The target is a DUF7000 domain-containing protein from Bacillota.

Target sequence: MASLNESMIAYGELIKETDLQQAYKGLMQFMKDLRTHLKEKHLEYDVSANLYPGYLDLTFFSFTTELSKKKDLKYMVVFIHEKTEFQIWLSGRNRKVMSAYHEKFKSYKMGDYTLTSDETGMSAIIESSLVEDPDFDQLTELTRQIDTGIDIFIKDIEKKYVSSSQY

Starting binder: GKTSEELFEELREVFEEVKENGDDSELLDEAFDLAEEFAFQFNQEQGKYNPRLPVFIASHREDYDSEALEDAIEHFQEMLEKAQ

A model of the two together, with the target as the first chain:
């Protein structure tokens, strides 16, 4: 296992050999702009004030709809650094809520969605890919792809999995 | 450095202070710092980095949700027991 000092030396070499600063800055700016876009374009989304930049692992922000908030659920827009992939997650207020919905959804057809396993630490209930191979040279189109994918996911989830028709 | 078990014990102690002090925001912030440190240390001890554990902590920290943190502490104990 590398010591922190050994890791810092390797970090310096990586910085010298790649355009990591440009990539990270570009990603952070894109995620901030994406968050702003969703907040401005979708009055029905209550978008979080903060972007979680992470440690080169996952970068995300969250939001709720009126229905998801009432059900103690939330959505997360997640960039997975290792995969260079955008995903949308259904998550919950706490582990108890997420476990209850996870158990309920075991009997549901997931299609292309992934029901998250307990082995992952229960950070989400349902996951879906938004963009597997994003083109960061086409930011307007990338934003449109993500926005469209989010809208489809929310409508699917709230119609099929999380119903407000409770009489 | 500290092991994940040592960090977990510190987290439990700080969280007891959170409960005793009406979810004091400074104590709660310290508890979330320890929870994050636990997540990274546990990942390192397992030899496989699982980013979902730090993300779980981060997603609940934004709301300063002490009930979610309490649930996380119970989950951390289960994780430590399984790793033994």
């Amino acid at each position: 296992m590398a010591s922190l000092n050994e890791s810092m030396i390797a970090y310096g070499e990586l910085i010298k050999e790649t355009d990591l600063q440009q990539a990270y800055k570009g990603l952070m700016q894109f995620m901030k702009d994406l968050r702003t876009h969703l907040k401005e374009k979708h009055l029905e989304y209550d978008v979080s004030a903060n972007l979680y930049p992470g440690y080169l692992d996952l970068t995300f922000f969250s939001f709720t709809t009126e229905l998801s908030k009432k059900k103690d659920l939330k959505y997360m827009v997640v960039f997975i650094h290792e995969k260079t992939e955008f995903q949308i997650w259904l998550s919950g207020r706490n582990r108890k809520v997420m476990s209850a919905y996870h158990e309920k959804f075991k009997s549901y057809k997931m299609g292309d969605y992934t029901l998250t396993s307990d082995e992952t630490g229960m950070s989400a209930i349902i996951e879906s890919s938004l963009v597997e191979d994003p083109d960061f040279d086409q930011l307007t189109e990338l934003t449109r792809q993500i926005d469209t994918g989010i809208d489809i996911f929310i409508k699917d989830i709230e119609k099929k999995y999380v119903s407000s028709s409770q009489y | 450095g500290k092991t994940s078990e040592e960090l977990f014990e510190e987290l439990r102690e700080v969280f007891e202070e959170v409960k005793e002090n009406g979810d004091d925001s400074e104590l709660l912030d310290e508890a979330f710092d320890l929870a994050e440190e636990f997540a990274f240390q546990f990942n390192q001890e397992q030899g496989k980095y699982n980013p979902r554990l730090p993300v779980f902590i981060a997603s609940h920290r934004e709301d300063y949700d002490s009930e979610a943190l309490e649930d996380a502490i119970e989950h951390f104990q289960e994780m430590l027991e399984k790793a033994q």

All structures and outcomes here are computed predictions, and none has been checked by experiment.

## Candidate 1: E62Y and D71N

With E62Y in helix 3 and D71N in helix 4, the binder is predicted to bind much more weakly. Originally, Glu62 rests against target Ser48 and Asp71 grazes target residues 94–96. The mutant cannot be placed reliably, so no new contacts explain the drop, and the starting design stays.

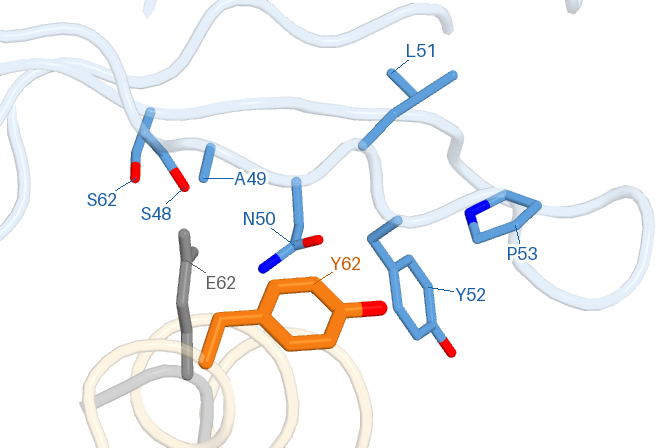
E62Y, with the old side chain gray, the new one orange, and target residues including Ser48, Tyr52 and Ser62 blue. Throughout, dashed lines are the polar contacts of just the one model drawn; some don't hold up in repeat predictions, and the text doesn't count them.

## Candidate 2: H60T

H60T, in helix 3, is computed to be favorable and gives the best design so far. His60 lies against target Arg93 and hydrogen-bonds to its backbone, whereas the smaller threonine only brushes target Lys74. Gains elsewhere may compensate: binder Asp63 forms a salt bridge with that lysine, and binder Asp71 meets target Lys96.

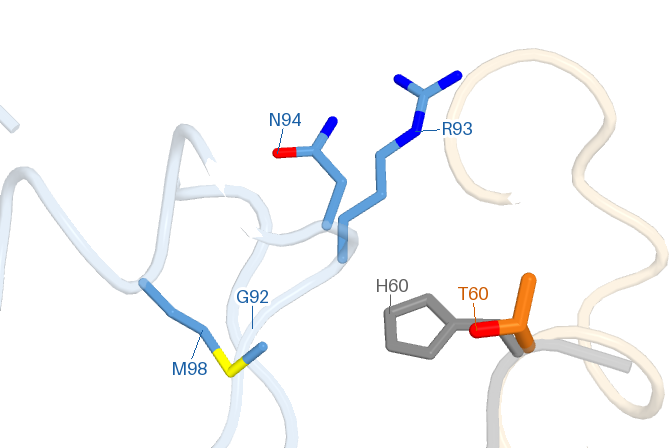
H60T beside target Gly92, Arg93, Asn94 and Met98.

## Candidate 3: E62A and D65Y

Combining E62A with the loop mutation D65Y decreases predicted affinity. Ala62 no longer reaches target Ser48, and Tyr65 touches target Arg93 without the aspartate's salt bridge. Removing acidic groups near a basic patch is a plausible cost, though either mutation could be responsible.

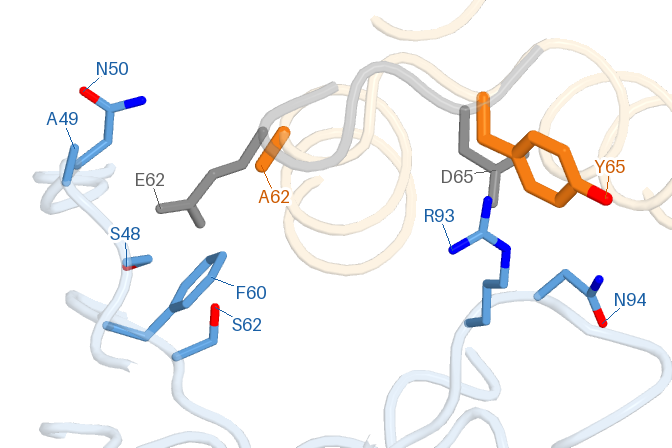
D65Y and E62A, with target residues including Ser48, Ser62 and Arg93.

## Candidate 4: Q44L and L53D

Q44L in helix 2 and L53D in helix 3 are together computed to be unfavorable. Leu44 loses the glutamine's contact with target Met1. Binder position 53 only skims the target, at Met122 before and Gly121 and Met122 after, so the new charge may be partly shielded from water without gaining a partner.

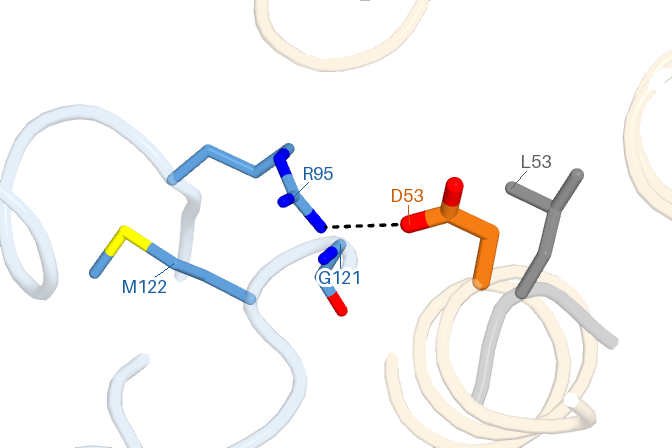
L53D near target Arg95, Gly121 and Met122.

## Candidate 5: R52K and V55P

The helix 3 pair R52K and V55P is predicted to bind more weakly. Arg52 lies against target Trp89 and forms a salt bridge with target Glu127; lysine keeps the charge but loses the bridge and most of the ring contact. Pro55 retains valine's contacts with target Leu58 and Phe60 and adds Trp89, but proline lacks a backbone NH and may strain the helix.

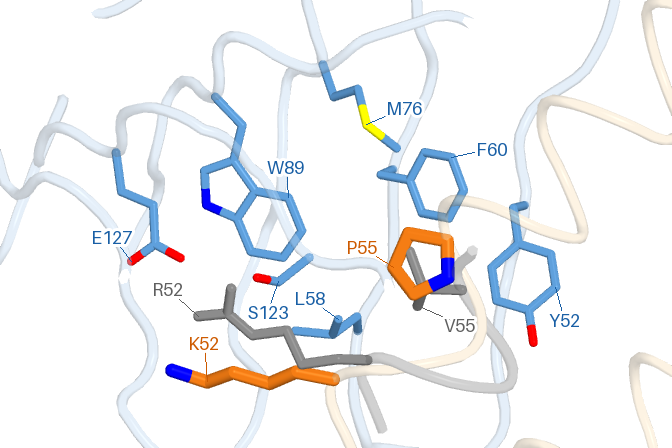
R52K and V55P, with target residues including Leu58, Phe60, Trp89 and Glu127.

## Candidate 6: D65N and D71S

D65N with D71S leaves predicted affinity about the same, and neither is kept. Asn65 lets go of target Arg93, while Ser71 keeps a hydrogen bond to the backbone of target Arg95 but loses Lys96. Other binder acids appear to compensate: Asp63 switches to target Arg93, and Glu62 takes over target Lys74.

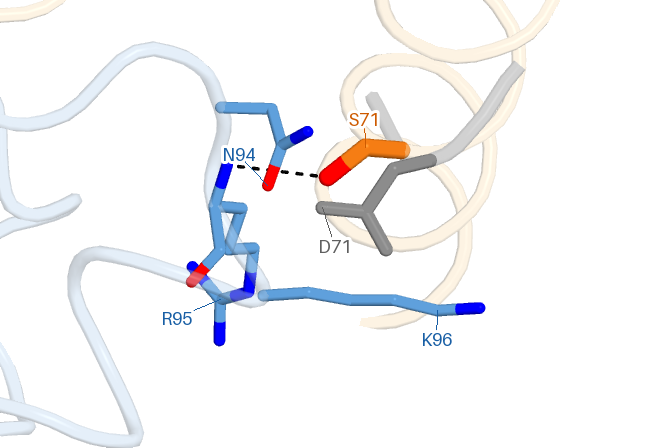
D71S beside target Asn94, Arg95 and Lys96.

## Candidate 7: A31G and D63N

With A31G in helix 2 and D63N in helix 3, the candidate is predicted to bind more tightly and becomes the best design so far. Asp63's salt bridge to target Lys74 passes to binder Glu62. Asn63, whose amide can donate as well as accept hydrogen bonds, settles against target Arg93 and bonds to its backbone and side chain. Binder position 31 makes no lasting contact either way, so D63N is the easier change to rationalize, but its effect is not isolated.

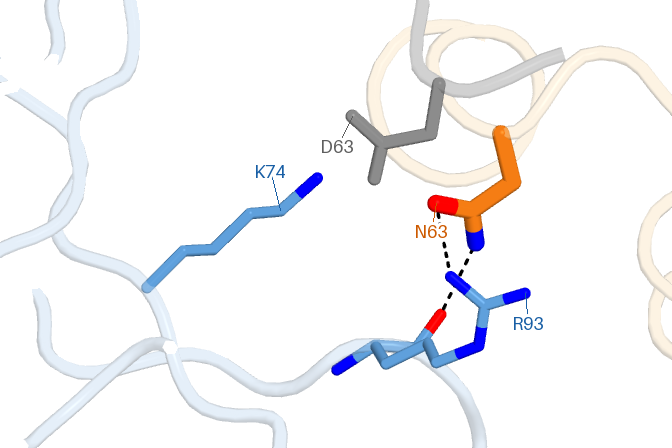
D63N with target Lys74 and Arg93.

## Candidate 8: V55F and E62K

V55F plus E62K, both in helix 3, is computed to be strongly unfavorable. Phe55 extends beyond target Leu58 and Phe60 to Met76, Trp89 and Ser123. However, the charge reversal at binder position 62 trades bonds to target Ser62 and Lys74 for one to the backbone of target Asn50, and binder Ser59 and Asn63 lose their bonds to the target backbone. Crowding by the ring, repulsion between lysines, or both may outweigh the extra packing.

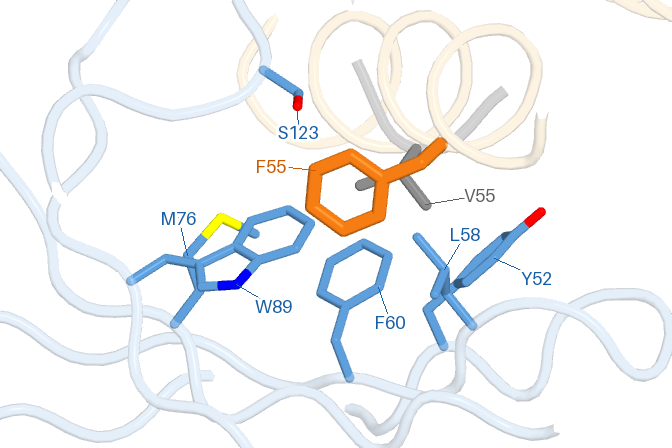
V55F among target residues including Leu58, Phe60, Met76 and Trp89.

## Candidate 9: S25P and T60H

When S25P in helix 2 accompanies the reversion T60H, predicted affinity increases, and both are carried forward. Binder position 25 stays off the interface. Thr60 has no stable contact at this stage, while His60 lightly touches target Arg93, Asn94, Arg95 and Met98. Binder Asp71 also gains a salt bridge and a hydrogen bond to target Arg95. Since removing histidine helped earlier, its value may depend on its neighbors, or the proline may supply the gain.

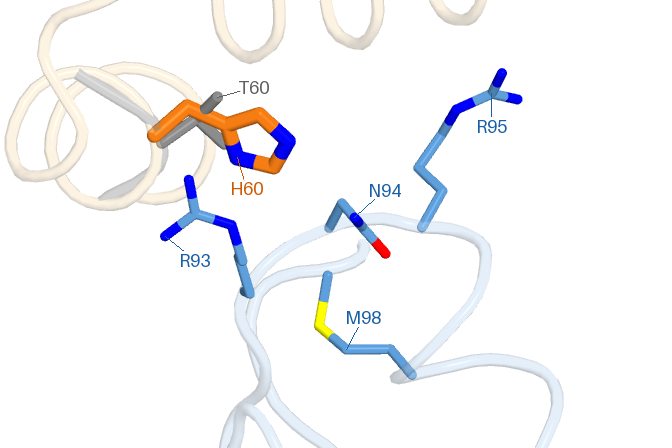
T60H near target Arg93, Asn94, Arg95 and Met98.

## Candidate 10: Q44R

Q44R, in helix 2, is computed to be roughly neutral and is not adopted. Arginine preserves the contact with target Met1 and adds a hydrogen bond to the backbone of target Ala2. A bond to a potentially mobile chain end may be worth little.

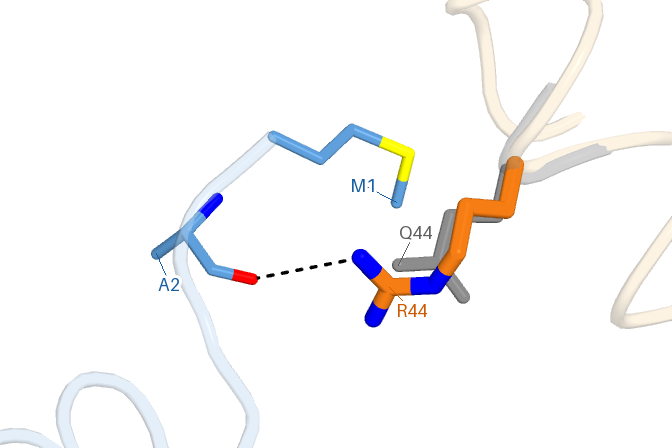
Q44R beside target Met1 and Ala2.

## Candidate 11: N43A and Q44R

Pairing N43A with Q44R leaves predicted affinity essentially unchanged. Ala43 grazes target Met1, where Asn43 has no stable partner, and Arg44 exchanges its Met1 contact for the backbone bond to target Ala2. This stretch of helix 2 seems tolerant.

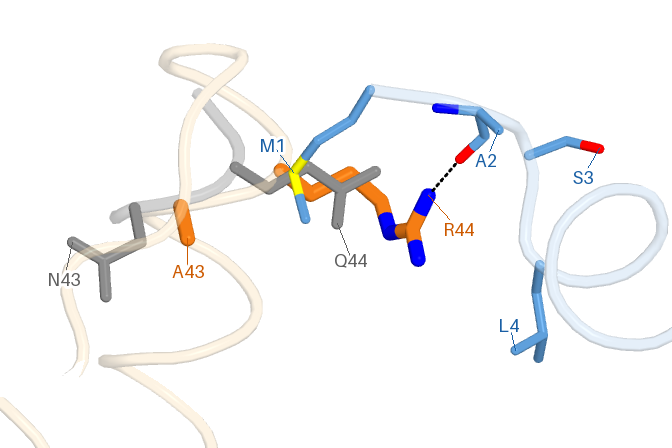
Q44R and N43A with target Met1, Ala2, Ser3 and Leu4.

## Candidate 12: F8L and E67D

F8L in helix 1 and E67D in helix 4 are together computed to be about neutral. Neither position engages the target before or after. A salt bridge appears between binder Lys82 and target Glu119 without evident benefit, and the best design so far stands.

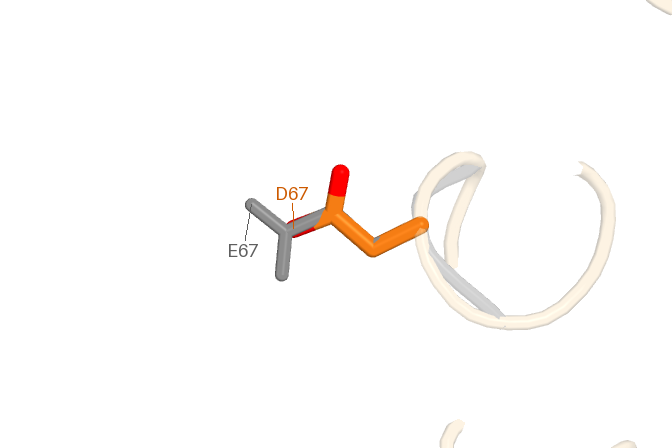
E67D, with no target residue near enough to show.

## Candidate 13: G31A and N63D

With the reversions G31A and N63D, predicted affinity decreases sharply. Binder position 31 still has no partner, but Asp63 loses all of asparagine's hold on target Arg93, despite carrying the complementary charge. This suggests that hydrogen-bond geometry matters more than charge here, although the two positions again change together.

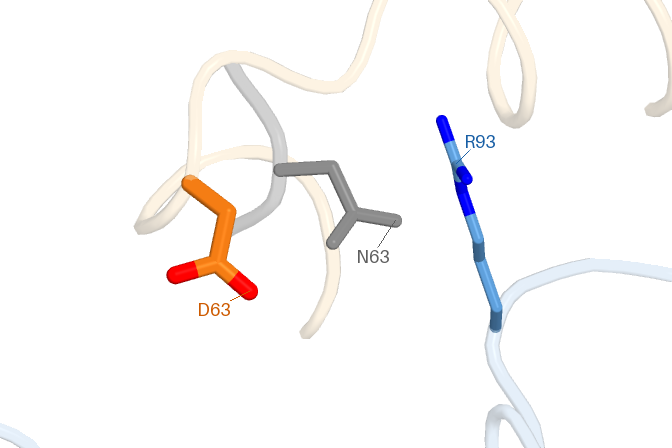
N63D beside target Arg93.

## Candidate 14: N50R and A58S

A candidate carrying N50R, in the loop before helix 3, and A58S, within that helix, is predicted to bind far more weakly. Arg50 forfeits asparagine's hydrogen bond to target Asp118 and finds no replacement. Ser58 still sits against target Tyr52 and Phe60, where a polar hydroxyl probably suits the rings less well than alanine's methyl group.

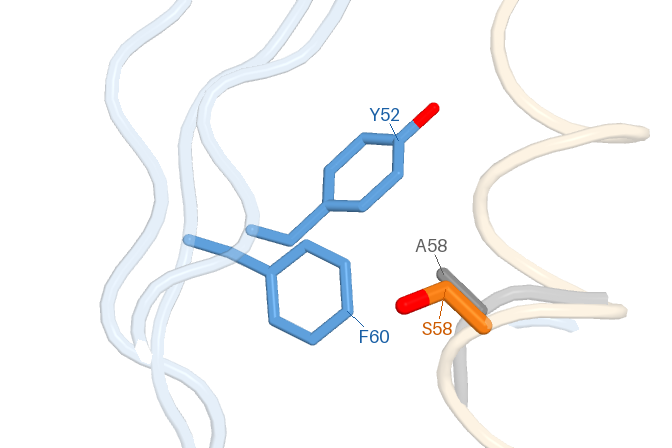
A58S with target Tyr52 and Phe60.

## Candidate 15: N50Q and E62D

N50Q with E62D is computed to be highly unfavorable. The longer Gln50 loses target Asp118 and only brushes Thr120. The shorter Asp62 bonds to target Ser48 and Asn50 instead of Ser62 and Lys74. Both mutations preserve the functional group, so side-chain length appears to matter at one or both sites.

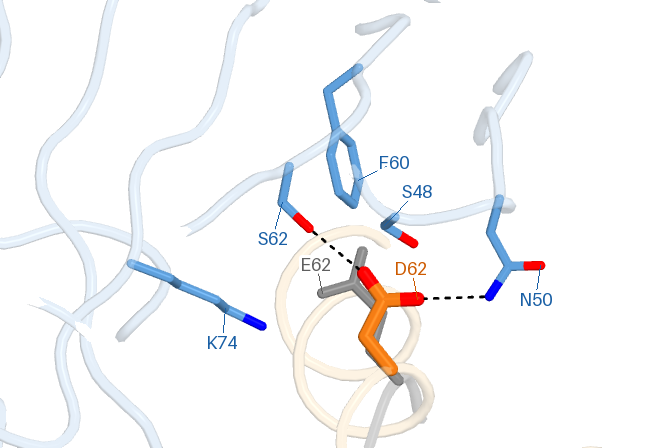
E62D among target Ser48, Asn50, Phe60, Ser62 and Lys74.

## Candidate 16: N43A

N43A alone has little effect on predicted affinity and is not kept. The alanine adds only a glancing contact with target Met1, consistent with a peripheral position on helix 2.

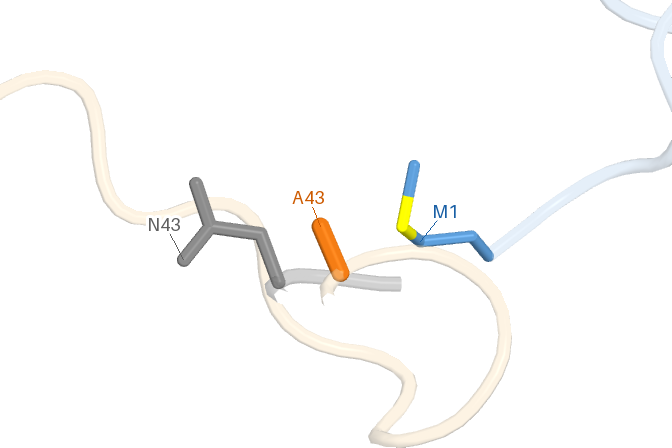
N43A near target Met1.

## Candidate 17: A58F and K82Y

A58F in helix 3 and K82Y in helix 4 together decrease predicted affinity. Phe58 contacts the same target rings as alanine, Tyr52 and Phe60, while Tyr82 loses lysine's faint contact with target Glu119. Binder Glu36 also separates from target Tyr55, perhaps because the added bulk shifts the binder.

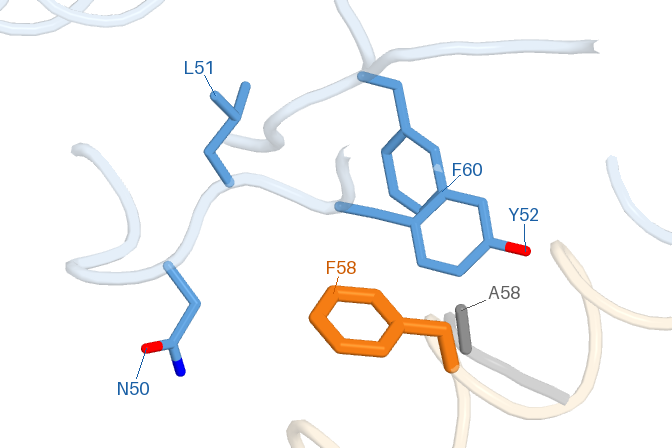
A58F with target Asn50, Leu51, Tyr52 and Phe60.

## What the predictions favor

The best design overall is candidate 9, predicted to bind much more tightly than the start. It carries S25P, A31G and D63N, with His60 restored.

Final binder: GKTSEELFEELREVFEEVKENGDDPELLDEGFDLAEEFAFQFNQEQGKYNPRLPVFIASHRENYDSEALEDAIEHFQEMLEKAQ

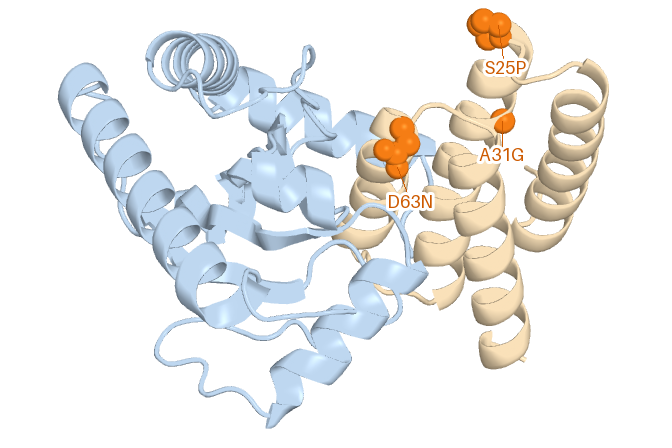
The final complex, with the target pale blue, the binder pale orange, and side chains that differ from the start as orange spheres.

The predictions favor an interface built around helix 3, with compact nonpolar side chains (Pro51, Val55 and Ala58) covering the patch formed by target Tyr52, Leu58 and Phe60. Around them, they favor polar groups of the right reach: binder Asn50 for target Asp118, Arg52 for target Trp89 and Glu127, Glu62 for target Ser62 and Lys74, and Asn63 for target Arg93.

In the final model, binder Glu36 and Phe40 also hold target Tyr55, and the helix 4 acids Asp71, Glu74 and Glu78 pair with target Arg95, though none is tested alone. Binder positions 43 and 44 accept alanine and arginine, respectively, without gain.

Most warnings come from paired mutations, so individual blame is uncertain. With that caveat, the predictions argue against replacing binder Asn50, Arg52 or Glu62, placing aspartate at 53 or 63, using proline or an aromatic ring at 55, and putting a polar or bulky side chain at 58.